Interviewer: The target is a DUF3168 domain-containing protein from Sphingomonas: MSSPIAAAELGIFDALSAGVTLAPVFQDVPDGTTAPIVILAELSGDPIGGKGSRSLRLSLTVTTEVWQEQRQPILDLQEEVRVAIDGRKLLVDGYEVTMISAGSEARQVGPAQYFGTSTFDGFVTPA

The starting minibinder is: SEEMSDEEILEALDELFEEYEEEGGKEPPSDEEIQNFKEFALSVPRKKRRSLLKAFRSFLRRRAR

This is the structural model for those sequences.
């Protein structure tokens, strides 16, 4: 029986990979990788329910990078990230994972370099 | 706490840039780039700053490669 946090990570990674077309999605970025990229940067969970419960309240951060002069490409990438998981019911390894968008931000951090974050709050429960 | 104050995130960023320079990064961040990272970090809610710091470290490591 996998842990709820491990199941949540797998389900979210699979959903992002399936839904995002503008960039590859990584948990760990290989050496030499260039932008555009989407990174499952952090997933944490806090226990909810009574003792012995395997349910967690989840907090997710997804980061995005685009090497373009214009802002629109990172906004387009962030929208794909949002649509891939926002409000969806993900079934994985006997768990149900639901994530709700809590906002996105993007900023130019250098010449032709945009960096963005998208955050989600949610839950994982036994299905 | 999981939150980072303005002072805490700025100190962490200074340490991160020092680590990057010590590890022999190909192209150290310019003063303008450093300022952009700091302004971004300060614009982010305090509870999200640790995740942001991790993402900045990953970004700089890719730049060094």
């Amino acid at each position: 029986m996998s842990s709820p946090i491990a199941a949540a990570e797998l389900g979210i990674f699979d959903a992002l990979s399936a839904g995002v077309t503008l960039a590859p999605v990584f948990q760990d970025v290989p050496d030499g990788t260039t932008a555009p990229i989407v990174i499952l940067a952090e997933l944490s969970g806090d226990p909810i329910g009574g003792k012995g419960s395997r349910s967690l309240r989840l907090s997710l951060t997804v980061t995005t990078e685009v090497w373009q002069e214009q802002r629109q490409p990172i906004l387009d990438l962030q929208e794909e990230v949002r649509v891939a998981i926002d409000g969806r019911k993900l079934l994985v390894d006997g768990y149900e994972v639901t994530m709700i968008s809590a906002g996105s931000e993007a900023r130019q951090v250098g010449p032709a370099q945009y960096f963005g974050t998208s955050t989600f709050d949610g839950f994982v429960t036994p299905a | 706490s999981e939150e980072m104050s303005d002072e805490e995130i700025l100190e962490a960023l200074d340490e991160l840039f020092e680590e990057y320079e010590e590890e022999g990064g190909k192209e150290p961040p310019s003063d303008e780039e450093i300022q952009n990272f700091k302004e971004f970090a300060l614009s982010v809610p305090r509870k999200k700053r640790r995740s942001l710091l991790k993402a900045f470290r990953s970004f700089l490591r890719r730049r060094a490669r």

Designer: All structures and outcomes here are inferred from computer predictions, not measured.

Interviewer: The first round combines S51A and F56L in the binder's third helix, with no reliable starting pose to show their contacts. How does predicted affinity change?

Designer: It falls. The variant also lacks a reliable pose, so contacts offer no explanation.

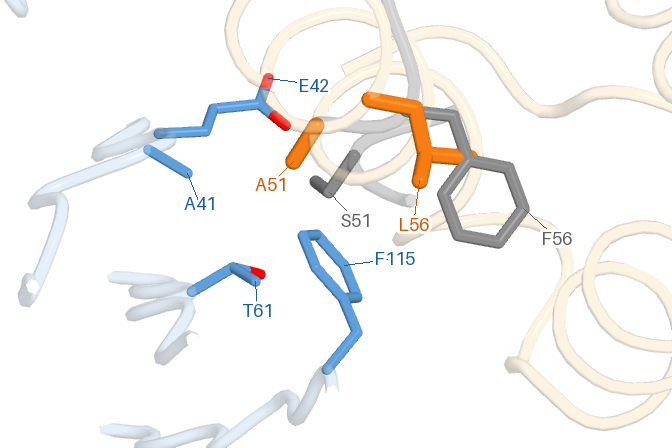
S51A and F56L near target Ala41, Glu42, Thr61 and Phe115, with old side chains gray, new ones orange and target residues blue. Each close-up shows one of several predicted models, with close polar atoms joined by dashes; the text counts only contacts that most of the models share.

Interviewer: Back on the starting design, is A41G, in the second helix, predicted to bind worse?

Designer: No, better, and it becomes the running best. A credible pose appears, though binder Gly41 makes no steady target contact. Any benefit is probably indirect, perhaps through backbone freedom.

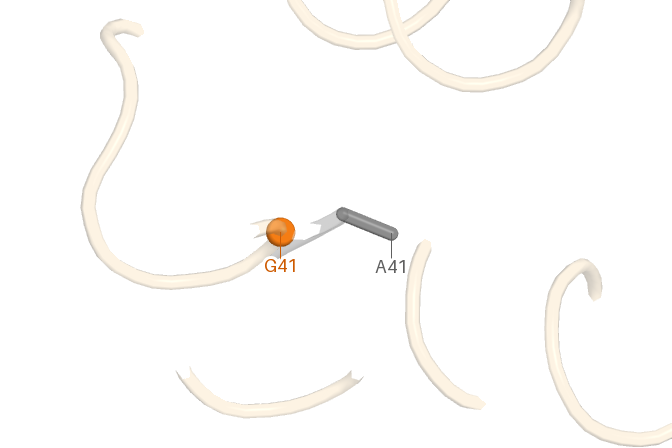
A41G, with no target residue close enough to draw.

Interviewer: Next come F40H and S51A. Binder Phe40 lies against target Glu105, Ala106, Arg107 and Phe115, while Ser51 hydrogen-bonds to target Thr61. What is the predicted consequence?

Designer: Binding becomes much weaker, with no dependable pose. Histidine is more polar than phenylalanine and alanine lacks serine's hydroxyl; either could matter.

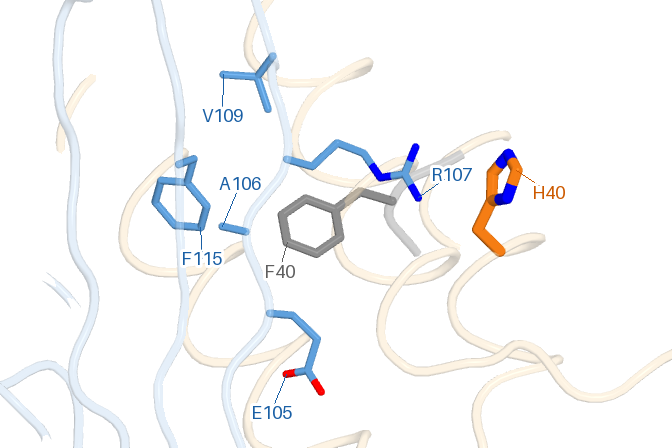
F40H laid onto the earlier pose, near target Glu105, Arg107 and Phe115.

Interviewer: Binder Ala55, in the third helix, rests on target Phe115. Suppose A55E were present. Would we expect a poorer binder?

Designer: Yes, and the pose becomes uncertain. A longer, charged side chain probably fits badly against that aromatic ring.

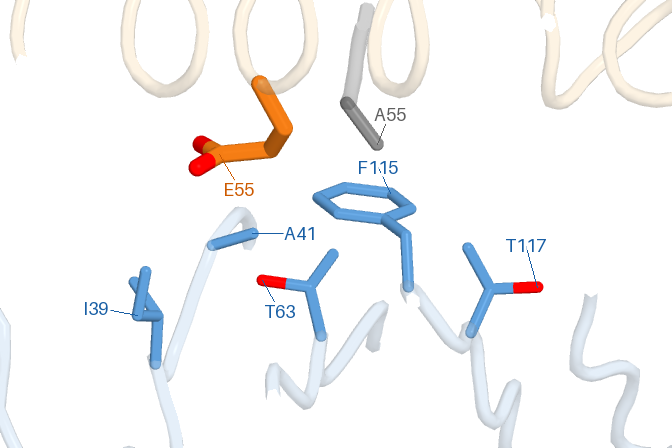
A55E near target Ile39, Thr63 and Phe115.

Interviewer: Binder Glu33 grazes target Val109 and Gln113; Arg62 touches target Val29 and forms a salt bridge with Glu65. Would E33V with R62Y help or hurt?

Designer: Hurt, the predictions say, leaving no clear pose. Tyrosine cannot keep the salt bridge, but valine may share the blame.

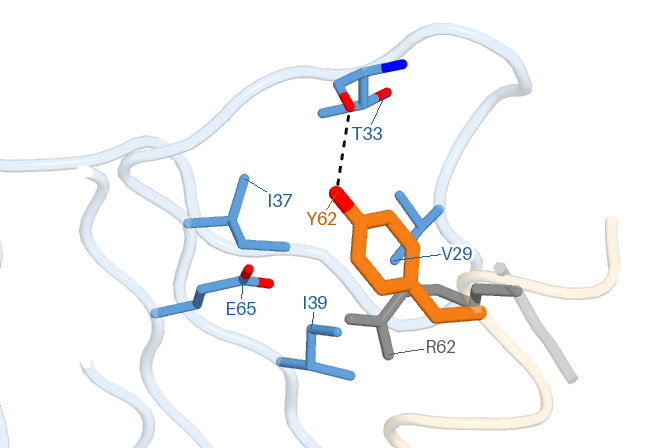
R62Y near target Val29, Ile37 and Glu65.

Interviewer: Binder Phe37 sits on target Val109, and Leu52 just brushes target Thr117. Describe the change in predicted affinity from F37I with L52M.

Designer: It falls, and no firm pose emerges. Both mutations stay hydrophobic, so shape may matter, though their effects cannot be separated.

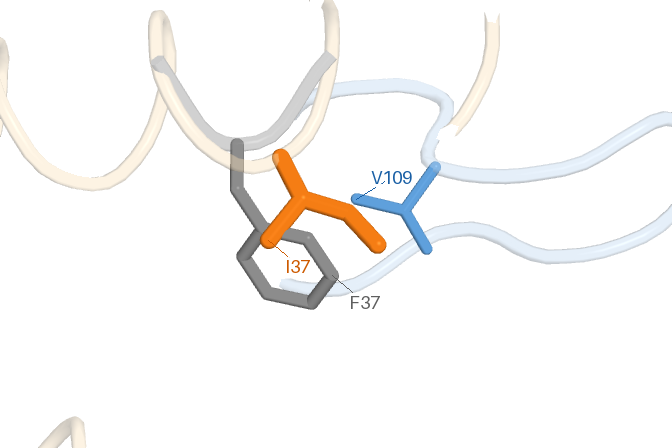
F37I beside target Val109.

Interviewer: Return to binder Phe40, against target Glu105 through Arg107 and Phe115. Is F40V expected to bind worse?

Designer: Yes, with no trustworthy pose. Valine may be too short to cover that patch.

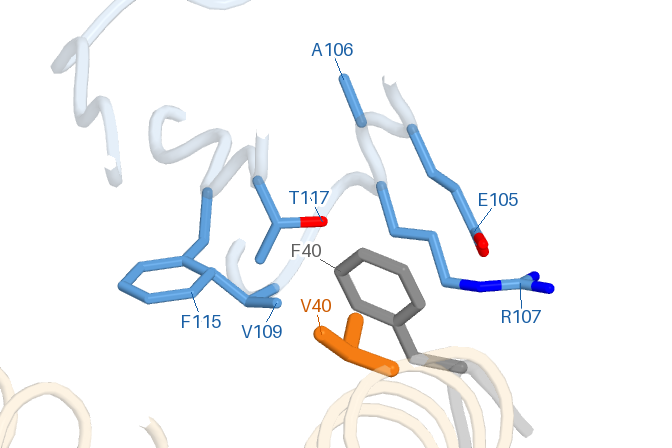
F40V near target Glu105, Arg107 and Phe115.

Interviewer: What consequence does F40I have at the same spot?

Designer: Predicted binding becomes stronger, making this the running best. Ile40 contacts target Arg107 and Phe115, and the pose shifts: binder Glu33 settles onto target Val109 and Gly110, while Asn36 moves from target Val109 to Arg107. Isoleucine plausibly offers the reach valine lacks, with less bulk than phenylalanine.

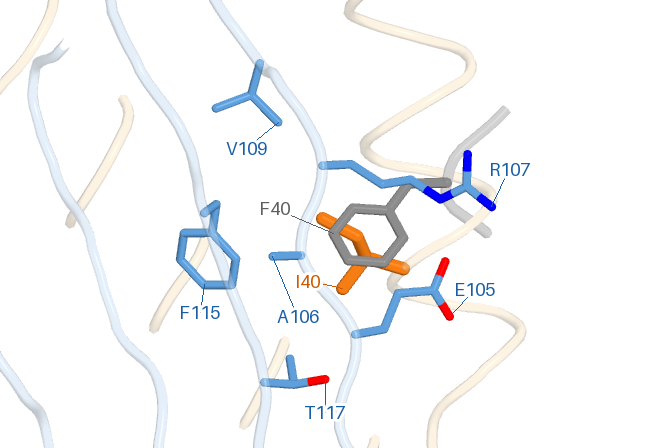
F40I near target Glu105, Arg107 and Phe115.

Interviewer: Suppose E33L replaced that second-helix glutamate on target Val109 and Gly110. Would the binder be poorer?

Designer: Yes, it is predicted to be, and its placement becomes doubtful. This spot may be exposed enough to prefer a polar tip.

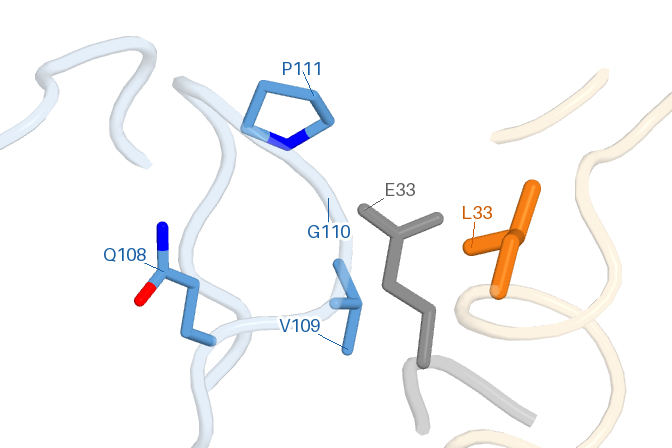
E33L near target Val109, Gly110 and Pro111.

Interviewer: Binder Phe59, in the third helix, meets target Glu65, Val109, Gln113 and Phe115. Would F59M help or hurt?

Designer: It hurts predicted binding. Met59 keeps those contacts except Gln113, perhaps covering less surface in this pose. Binder Glu39 gains a salt bridge to target Arg107, apparently without compensating.

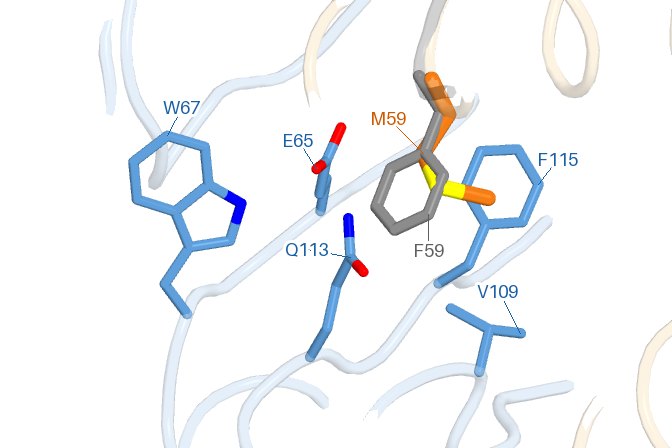
F59M near target Glu65, Val109, Gln113 and Phe115.

Interviewer: In the running best, binder Glu39 leans on target Arg107. How does predicted affinity respond to E39N?

Designer: It holds about steady, so Glu39 stays. Asparagine makes the same contact, suggesting the negative charge is dispensable.

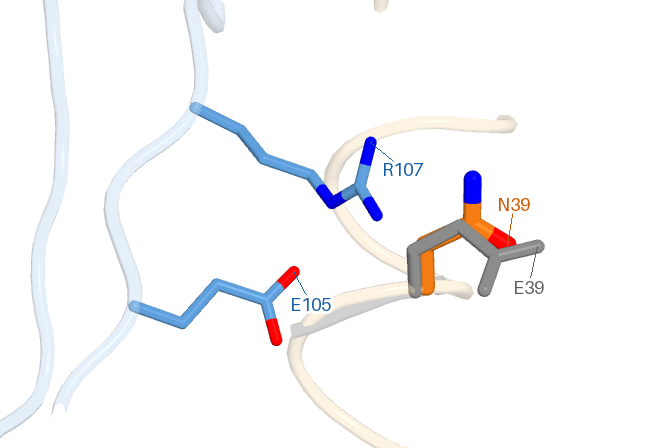
E39N near target Glu105 and Arg107.

Interviewer: Now two binder loop mutations, E27D and V44L. Glu27 skims target Pro111, and Val44 rests on target Thr117. Is this variant predicted to bind worse?

Designer: No, better, and both carry forward. Yet Asp27 has no steady contact, Leu44 only grazes target Thr117 and Thr119, and binder Lys48 loses contacts with target Ser59 and the Leu60 backbone. The contacts don't explain the gain.

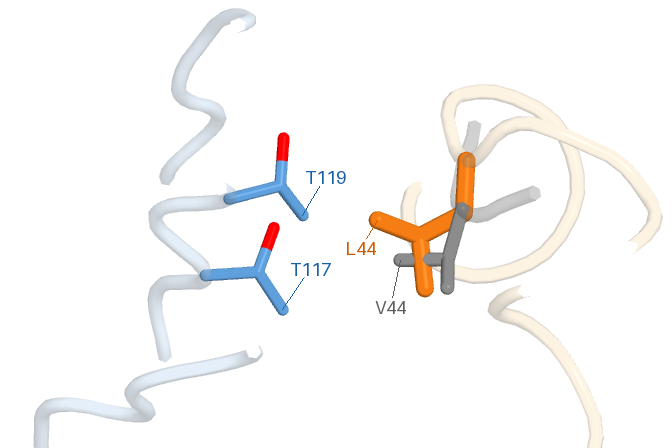
V44L near target Thr117 and Thr119.

Interviewer: Binder Ser51 now touches and hydrogen-bonds to target Glu42. What does S51H do?

Designer: Predicted binding is essentially unchanged, so serine stays. Histidine touches Glu42 without the hydrogen bond, and its larger surface may offset that loss.

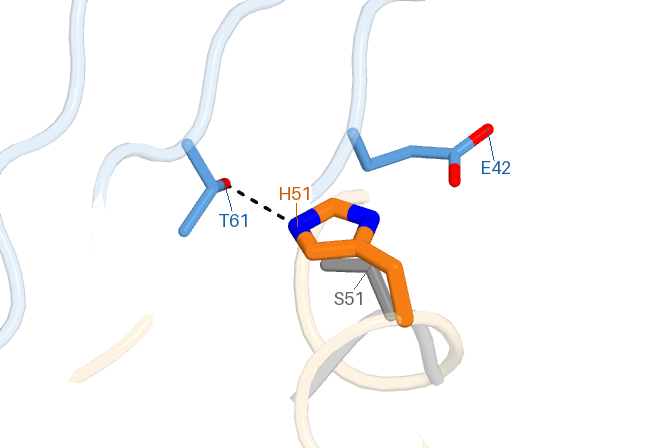
S51H near target Glu42 and Thr61.

Interviewer: Suppose binder Ile40, on target Arg107 and Phe115, underwent I40K. Would we expect a poorer binder?

Designer: Yes, a far poorer one, without a convincing pose. Lysine probably puts positive charge beside Arg107 while sacrificing hydrophobic packing.

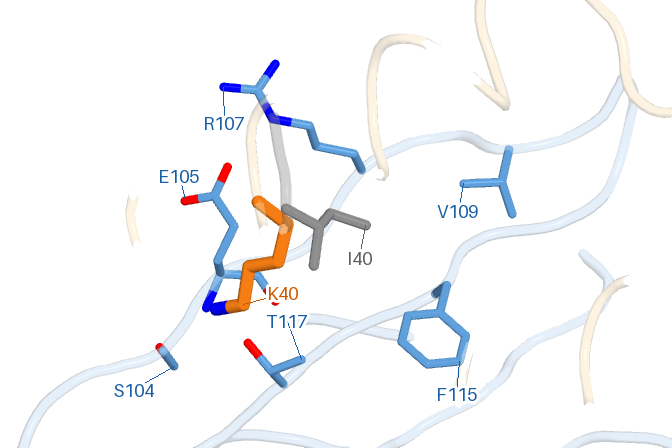
I40K laid onto the earlier pose, near target Glu105, Arg107 and Phe115.

Interviewer: Binder Phe37 covers target Val109, while Arg62 touches target Ile37 and pairs with Glu65. Would F37M with R62E help or hurt?

Designer: Hurt badly, in the predictions, and no pose is reliable. Glutamate would likely repel target Glu65, although losing the phenylalanine ring could contribute.

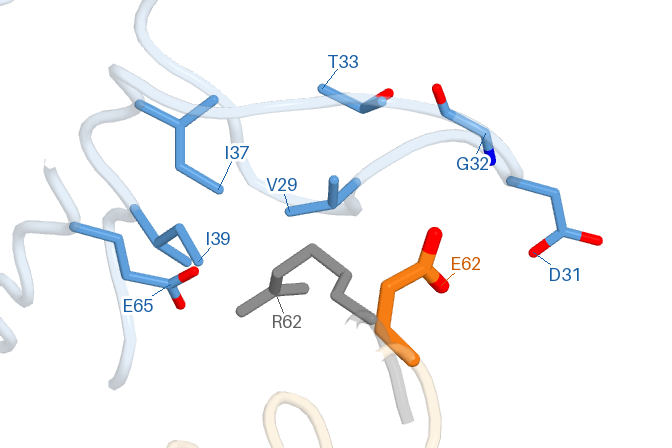
R62E laid onto the earlier pose, near target Val29, Ile37 and Glu65.

Interviewer: Next are N36P and K48F. Binder Asn36 touches target Arg107 and hydrogen-bonds to the Gln108 backbone. Binder Lys48 hydrogen-bonds to target Ser59 and the Phe120 backbone, touches Thr119 and pairs with Asp121. How does predicted affinity change?

Designer: It falls sharply. Pro36 touches target Val109, and Phe48 lies on target Ser59 and Thr119, but their polar bonds are gone. Binder Glu33 loses its contacts too, and gains by Phe37, Glu39 and Ser43 don't compensate. The lost bonds could be responsible, as could proline distorting the second helix.

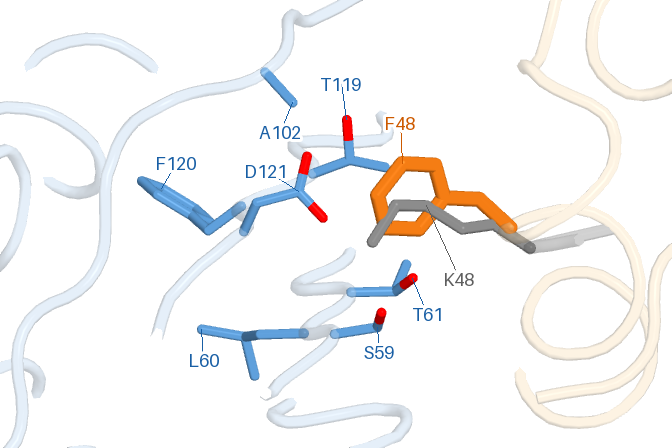
K48F near target Ser59, Thr119, Phe120 and Asp121.

Interviewer: Take S51T with F59M. Binder Ser51 bonds to target Glu42, and Phe59 meets target Glu65, Val109, Gln113 and Phe115. Is this variant predicted to bind worse?

Designer: No, far better, and both are kept. Thr51 retains the hydrogen bond and adds packing on target Ala41, while Met59 preserves phenylalanine's contacts. Binder Ser43 now hydrogen-bonds to target Glu105, Leu44 settles on target Thr117, and Lys48 trades target Phe120 and Asp121 for Thr61. Threonine's extra methyl may improve the fit, but S51T is never tested alone, and F59M lowers predicted affinity in an earlier background. Context seems to matter.

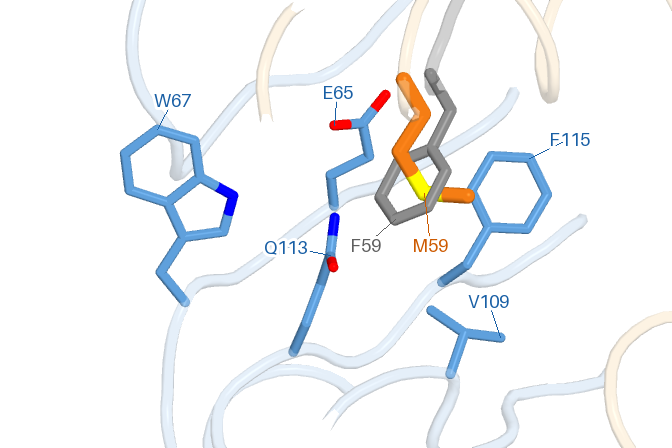
F59M near target Glu65, Val109, Gln113 and Phe115.

Interviewer: Which design is best overall?

Designer: That one, carrying E27D, F40I, A41G, V44L, S51T and F59M. It has a confident modelled interface and is predicted to bind far better than the start: SEEMSDEEILEALDELFEEYEEEGGKDPPSDEEIQNFKEIGLSLPRKKRRTLLKAFRSMLRRRAR

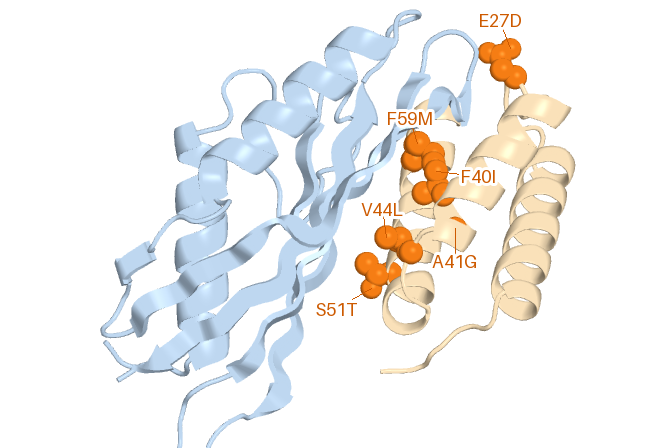
The final complex, with the target pale blue, the binder pale orange and side chains differing from the start as orange spheres.

Interviewer: What does this target want from a binder?

Designer: The predictions favor hydrophobic packing on its strands around Phe115 and Val109. Binder Ile40, Leu52, Ala55, Phe56 and Met59 gather on Phe115, while Phe37 and Met59 cover Val109. Position 40 does best with isoleucine, and position 55 prefers alanine to glutamate.

Around that core, they favor polar partners: binder Arg62 for target Glu65, Thr51 for Glu42, Lys48 for Ser59 and Thr61, Ser43 for Glu105, Asn36 for the Gln108 backbone, and Arg63 for Gln113 and the Val109 backbone. Binder position 39 tolerates a neutral amide.

They disfavor lysine or valine at binder position 40 and leucine at 33. Replacing binder Phe37, Arg62, Asn36 or Lys48 also looks risky, though that evidence comes only from paired mutations.